Interviewer: The target is the UPF0502 protein YceH from Escherichia coli: MKYQLTALEARVIGCLLEKQVTTPEQYPLSVNGVVTACNQKTNREPVMNLSESEVQEQLDNLVKRHYLRTVSGFGNRVTKYEQRFCNSEFGDLKLSAAEVALITTLLLRGAQTPGELRSRAARMYEFSDMAEVESTLEQLANREDGPFVVRLAREPGKRENRYMHLFSGEVEDQPAVTDMSNAVDGDLQARVEALEIEVAELKQRLDSLLAHLGD

The starting minibinder is: MSLTELAFEALKAVREEVEDADEKRDADILLEMLKDPKTKVSLSLMIDSKGNKGVIINISNPEELADFFISGDLESKASELARELIKIAEAQLQ

Computed backbone of the complex, before any changes:
């Protein structure tokens, strides 16, 4: 995975993606704007308490990595930062609005279930139903330039599997093997097919045996 | 009703209607912030590809930001209040 974002880089990029969509009139952000967005008590998991110097260091690193650019204004305007992580003219990563909403939510909160994603991404993209959420996650998992998300193994006692972004590399939790749900279904389907063949063969043997007996 | 008062009533309605504990907690944070007279309220209009509308209530003071989305597309009290906020947000675009 070529991105390899640190946790703090992911938080900063997630905040800029979020504010670009939710409050475009306040975007791009100054360093103080980024600090405040990173440290929000709402829509953040975990809630952080980063200093301006910590955030400035992350902004400088991300500009060097070409994930952000600086924007200068007239006169005494402070330096502001805009994201170049996705959907920029020169960047390779192109995401739909639905994909941006899910990726942003995962960057800001970590692993989430599809139900959590639908409700928590609504302020960026309003999904019409759970099928659209799941389809968008599947697209992100199967992109030719990706994958960008992974379905994690279902935790004991949970009804849904969580998904996590892959922009920070490998995930802590064991990913749900795509084969685990599909492999169980596919493995079961293969077993049914094999059993049907065996039953058909046994029926043919039985019919042959009965024909010889009943002559 | 003032913008701040309407936002407060919309968030109260959401607080009563949502089942998710995280959403309740976020609504409570915004409601508490609105008690501070230094708090500023602004609105962002959201329109989906089908034309359905919603509003983001943005709340800020010198040290904190918070936001909360309310759909204007439902038959709930929160959505009725959101539709009033949507009208205000649309008027600001003239």
């Amino acid at each position: 995975m070529k991105y390899q974002l640190t946790a703090l880089e992911a938080r900063v990029i997630g905040c800029l993606l979020e504010k670009q969509v939710t409050t475009p009139e306040q975007y791009p952000l100054s360093v103080n704007g980024v600090v405040t967005a990173c440290n929000q008590k709402t829509n953040r998991e975990p809630v952080m308490n980063l200093s301006e110097s910590e955030v400035q260091e992350q902004l400088d690193n991300l500009v060097k990595r070409h994930y952000l650019r600086t924007v200068s204004g007239f006169g005494n305007r402070v330096t502001k930062y805009e994201q170049r992580f996705c959907n920029s003219e020169f960047g390779d990563l192109k995401l739909s609005a639905a994909e941006v909403a899910l990726i942003t939510t995962l960057l800001l909160r970590g692993a989430q279930t599809p139900g959590e994603l639908r409700s928590r991404a609504a302020r960026m993209y309003e999904f019409s139903d759970m099928a659209e959420v799941e389809s968008t996650l599947e697209q992100l998992a199967n992109r030719e330039d990706g994958p960008f998300v992974v379905r994690l193994a279902r935790e004991p006692g949970k009804r849904e599997n969580r998904y996590m972004h892959l922009f920070s590399g490998e995930v802590e939790d064991q990913p749900a093997v795509t084969d685990m749900s599909n492999a169980v279904d596919g493995d079961l389907q293969a077993r049914v097919e094999a059993l049907e063949i065996e039953v058909a063969e046994l029926k043919q043997r039985l019919d042959s045996l009965l024909a010889h007996l009943g002559d | 009703m003032s913008l701040t008062e309407l936002a407060f009533e919309a968030l109260k309605a959401v607080r009563e209607e949502v089942e998710d504990a995280d959403e309740k907690r976020d609504a409570d944070i915004l409601l508490e912030m609105l008690k501070d007279p230094k708090t500023k309220v602004s609105l962002s209009l959201m329109i989906d590809s089908k034309g359905n509308k919603g509003v983001i209530i943005n709340i800020s003071n010198p040290e904190e930001l918070a936001d909360f989305f309310i759909s204007g597309d439902l038959e709930s009290k929160a959505s009725e209040l959101a539709r009033e906020l949507i009208k205000i947000a649309e008027a600001q675009l003239q």

Designer: Every structure and effect on binding here comes from a prediction model, not a laboratory test.

Interviewer: Would the binder mutations E64Q+D67H+F69E mature affinity?

Designer: No, predicted affinity erodes sharply, so the start remains the incumbent. Originally, binder Glu64 and Asp67 form salt bridges with target Lys41, Lys19 and Arg123, while binder Phe69 rests against target Ala122, Arg123 and Glu126. The variant cannot be placed reliably, and no single mutation can be blamed.

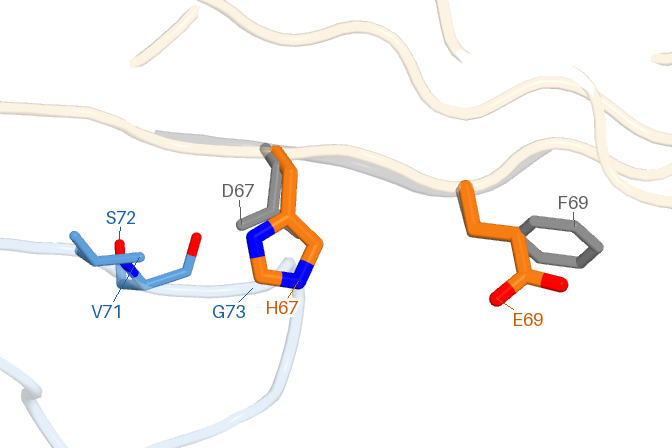
D67H+F69E with target Val71, Ser72 and Gly73, the old binder overlaid on the new pose; old side chains are gray, new ones orange and target residues blue. Dashes in these pictures mark polar contacts in a single prediction; the text follows the consensus of the predictions, so the two can differ.

Interviewer: Does D22T bind more tightly or more loosely than the incumbent?

Designer: More tightly, by prediction, and it is kept. In the binder's second helix, Asp22 pairs with target Arg109 and Arg120, which threonine only grazes. Losing salt bridges does not explain the gain.

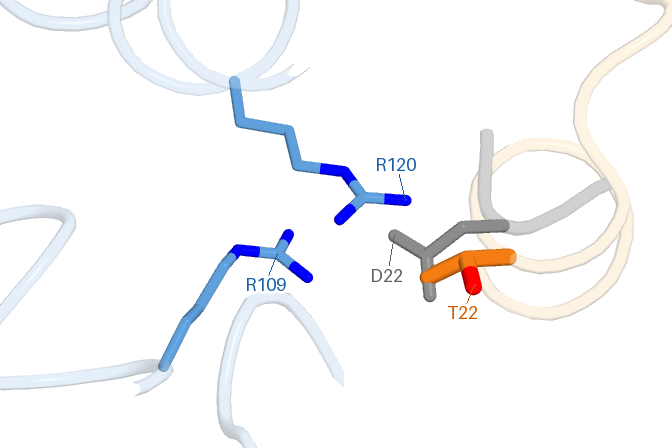
D22T with target Arg109 and Arg120.

Interviewer: Would you expect D48N+E64D+L65Q to destabilise the complex?

Designer: No, it is predicted to be stabilised, and all three carry forward. On the binder's first strand, Asn48 removes a negative charge beside target Glu126. On its third, Gln65 adds a hydrogen bond to target Gln40 that leucine cannot make, while Asp64 gives up the salt bridge to target Lys41. The first two changes may outweigh that loss.

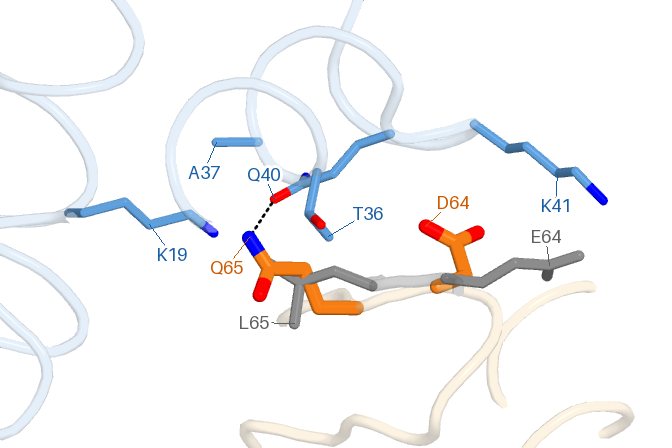
E64D+L65Q with target Lys19, Thr36, Gln40 and Lys41.

Interviewer: With T22S+S49P, would the binder hold on more firmly?

Designer: Yes, slightly more firmly in the model, making this the incumbent. Binder position 22 switches its hydrogen bond from target Arg120 to Arg109, and Pro49, in a binder loop, settles against target Tyr125. Either could help.

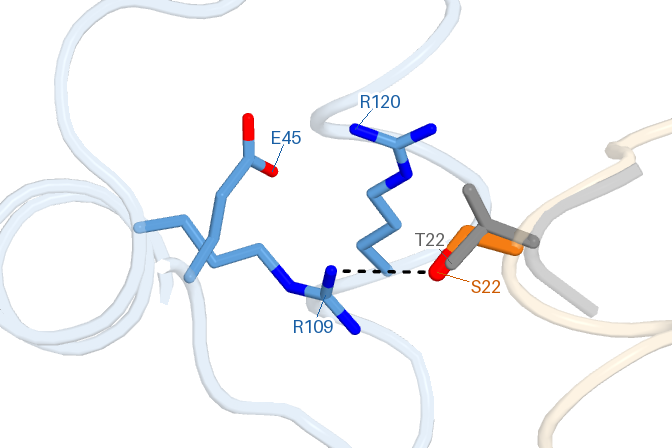
T22S with target Glu45, Arg109 and Arg120.

Interviewer: With F69L, is binding tightened or loosened?

Designer: Neither, by prediction, so the incumbent stays. On the binder's third strand, leucine keeps contact with target Ala122 and Arg123 but not Glu126. A smaller hydrophobic side chain apparently suffices.

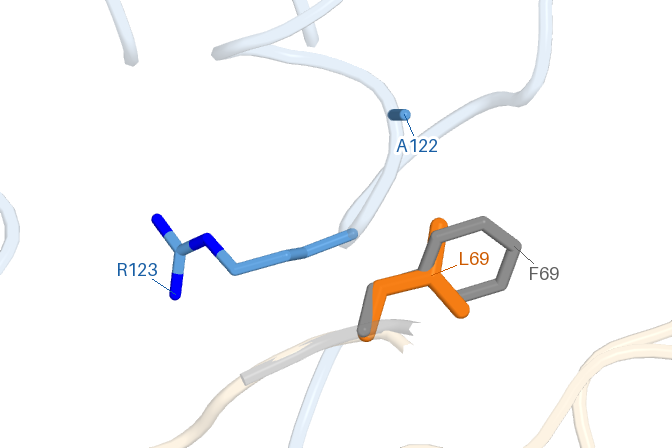
F69L with target Ala122 and Arg123, the old binder overlaid on the new pose.

Interviewer: Would N48D+F69L count as affinity-maturing?

Designer: No, computed affinity stays flat, and neither is kept. Binder Leu69 behaves as before, and Asp48 puts a negative charge back beside target Glu126. Since F69L alone is neutral, that repulsion seems to cost little.

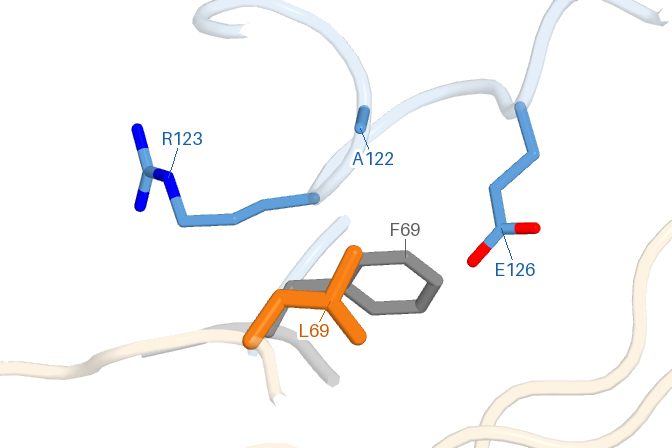
F69L with target Ala122, Arg123 and Glu126.

Interviewer: Is E23H+Q65S a tighter or looser binder than the incumbent?

Designer: Looser, the model predicts, so it is dropped. His23, in the binder's second helix, gains hydrogen bonds to target Ser119, but binder Ser65 loses glutamine's bond to target Gln40 and its fit against Thr36. Serine may be too short, though this round cannot separate the mutations.

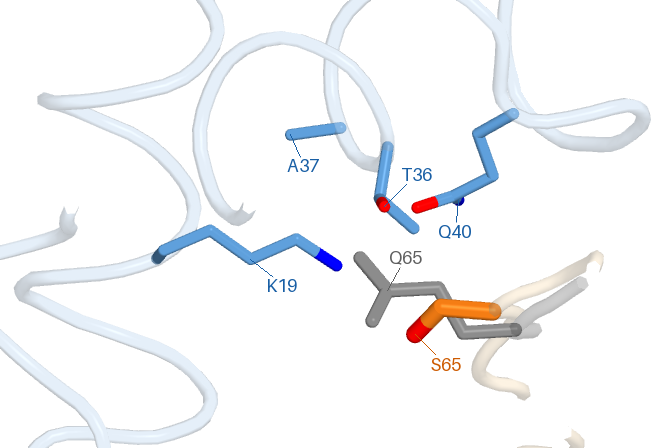
Q65S with target Lys19, Thr36, Ala37 and Gln40.

Interviewer: Should N58W destabilise the complex?

Designer: Yes, severely, according to the prediction, so Asn58 stays on the binder's second strand. It only brushes target Thr23, whereas tryptophan presses against Thr22 and Thr23. Binder Ser44 and Ile56 both lose contact with target Thr22, suggesting that the bulky ring displaces its neighbours.

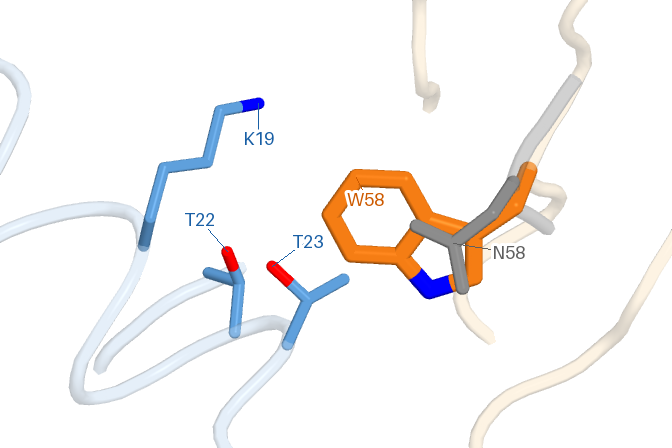
N58W with target Lys19, Thr22 and Thr23.

Interviewer: Would E23L+S71P+D73H give a firmer hold?

Designer: Yes, the modelled hold is firmer, and this becomes the incumbent. Binder Leu23 lies against target Ser119, which glutamate hardly reached. Binder Pro71 loses serine's hydrogen bond to target Glu126, but His73, in the adjoining binder loop, supplies one. Shedding two acids may also help.

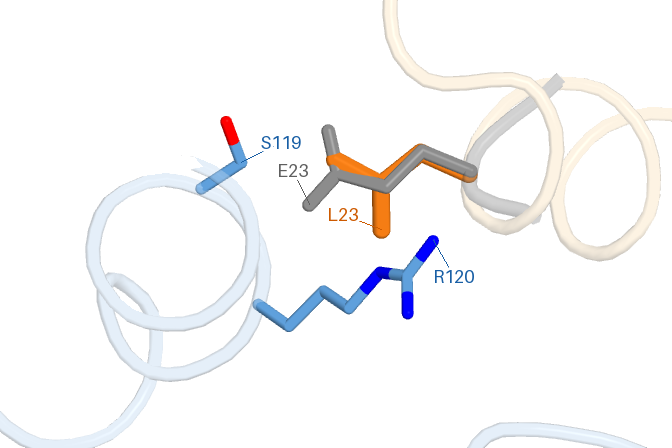
E23L with target Ser119 and Arg120.

Interviewer: Does I29Q+D64H tighten or loosen binding?

Designer: It loosens predicted binding and is set aside. Gln29, in the binder's second helix, meets target Lys41 and Thr42 as isoleucine did, and binder His64 leans on that lysine. Losing a hydrophobic side chain or an acid near the lysine could be the cost.

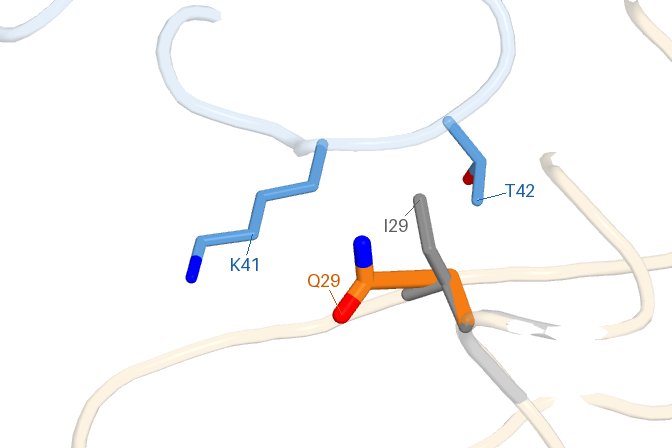
I29Q with target Lys41 and Thr42.

Interviewer: Does K50T+Q65N+A66M mature affinity?

Designer: No, predicted affinity erodes, and the incumbent stands. Binder Thr50 loses a faint loop contact with target Ser128. Binder Asn65 leaves target Thr36 and Gln40 for hydrogen bonds with Lys19 and Gln26, while binder Met66 reaches target Gln40 as well as Thr42. Shortening Gln65 is again a suspect, but is not isolated.

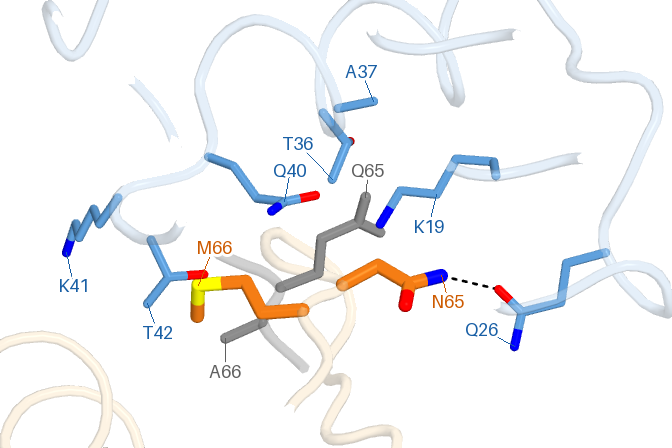
Q65N+A66M with target Lys19, Gln26, Thr36, Gln40 and Thr42.

Interviewer: Does the S44V variant bind more tightly or more loosely?

Designer: Slightly more tightly in the prediction, and it carries forward. Valine, on the binder's first strand, cannot keep serine's hydrogen bond to the backbone of target Thr22. Binder Asn58 bonds to that backbone instead, which may compensate.

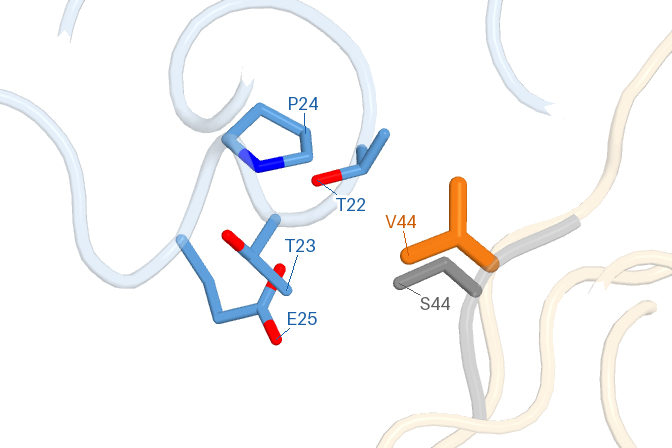
S44V with target Thr22, Thr23, Pro24 and Glu25.

Interviewer: Would you expect D20Q+A66Y to destabilise the complex?

Designer: Yes, a large destabilisation is predicted, so both are discarded. Binder loop residue 20 trades its salt bridge with target Arg120 for a hydrogen bond to Ser119. Binder Tyr66 spreads across target Gln40, Lys41 and Thr42, where alanine met only Thr42. The binder's second helix also loses contacts, perhaps through the missing charge, the added bulk or both.

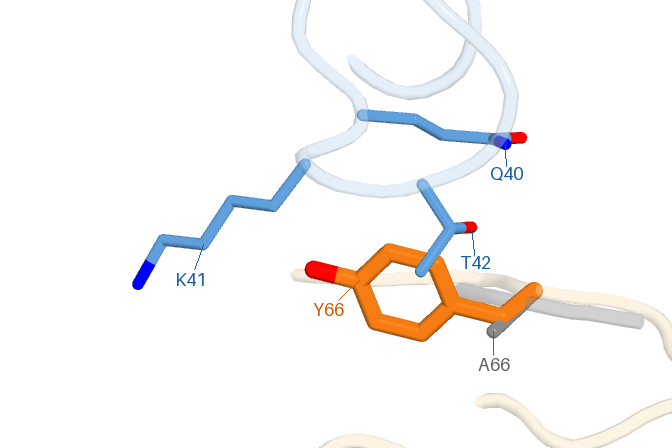
A66Y with target Gln40, Lys41 and Thr42, the old binder overlaid on the new pose.

Interviewer: With D64E, would the binder hold on more firmly?

Designer: No, about as firmly in the model, so Asp64 stays. The longer glutamate regains the salt bridge to target Lys41, but binder Gln65 loses its hydrogen bond to target Gln40, possibly offsetting it.

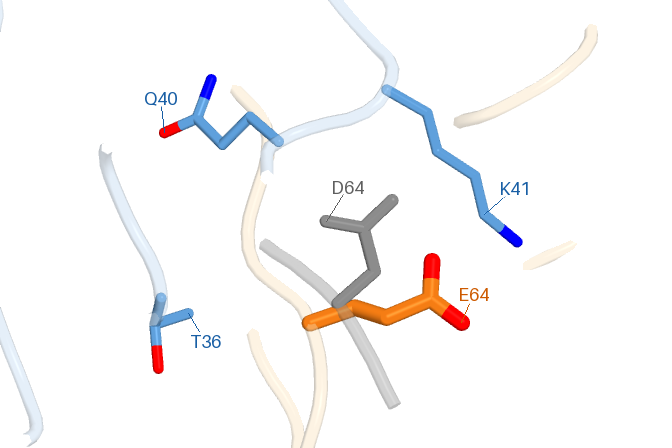
D64E with target Thr36, Gln40 and Lys41.

Interviewer: Is binding tightened or loosened by P71S?

Designer: Seemingly neither, as computed, and Pro71 remains. Serine restores a hydrogen bond to target Glu126 while binder Asn48 loses its own, which looks like an even exchange.

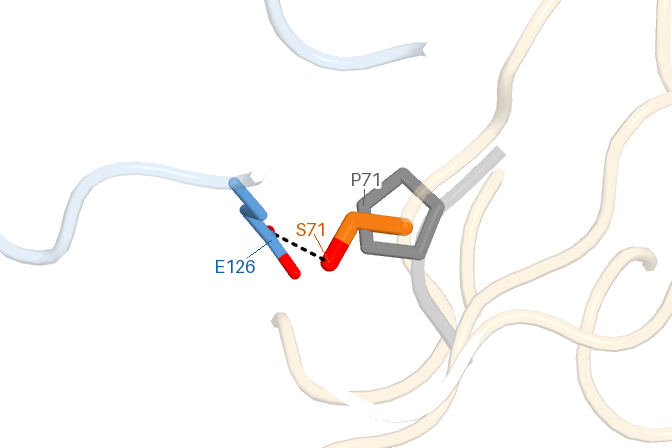
P71S with target Glu126.

Interviewer: Would D64W be an affinity-maturing mutation?

Designer: No, expected affinity erodes, and it is not kept. Tryptophan lies against target Lys41, while binder Asn58 loses its contacts with target Thr22 and Thr23. Bulk without a negative charge may suit this spot poorly, consistent with the histidine round.

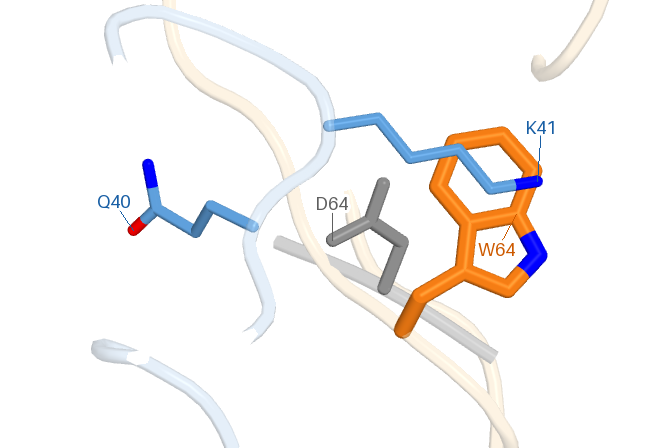
D64W with target Gln40 and Lys41.

Interviewer: Which design is best overall?

Designer: The incumbent from the S44V round, which carries D22S+E23L+S44V+D48N+S49P+E64D+L65Q+S71P+D73H. Its predicted binding is far better than the start's, and its interface is modelled with confidence.

Its sequence is: MSLTELAFEALKAVREEVEDASLKRDADILLEMLKDPKTKVSLVLMINPKGNKGVIINISNPEDQADFFIPGHLESKASELARELIKIAEAQLQ

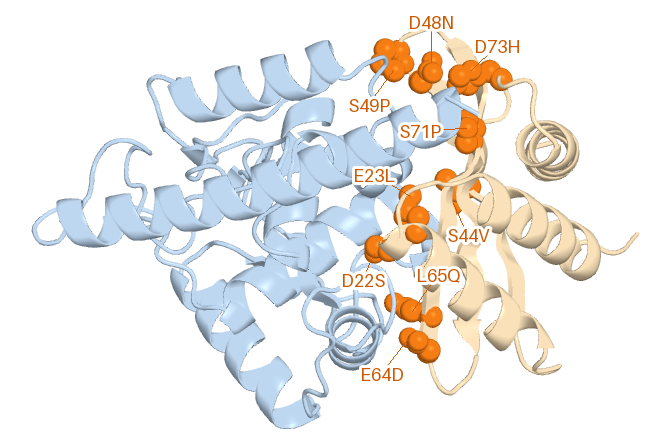
The final complex, with the target pale blue, the binder pale orange and side chains that differ from the start as orange spheres.

Interviewer: What does this target want from a binder?

Designer: Around target Arg109, Ser119 and Arg120, the predictions favor acids at binder positions 20 and 26, a small neutral hydroxyl side chain at 22, and leucine at 23. Along target Thr36 to Thr42, they favor binder Gln65, Ile29, a small Ala66 and either acid at 64. Several of these preferences rest on combined mutations or contacts alone, so they are tentative.

Target Arg123 is met by binder Asp67 and a hydrophobic residue at 69, either phenylalanine or leucine. Target Glu126 takes hydrogen bonds from binder Asn48 and His73, with binder Pro49 against target Tyr125. Beside target Thr22, the favored binder residues are Ile56, a compact polar Asn58 and, marginally, Val44.

The predictions argue against tryptophan at binder positions 58 or 64 and, less certainly, against enlarging Ala66, shortening Gln65, neutralising Asp20, or stripping the third strand of its acids and Phe69 together. An extra salt bridge does not by itself promise tighter predicted binding.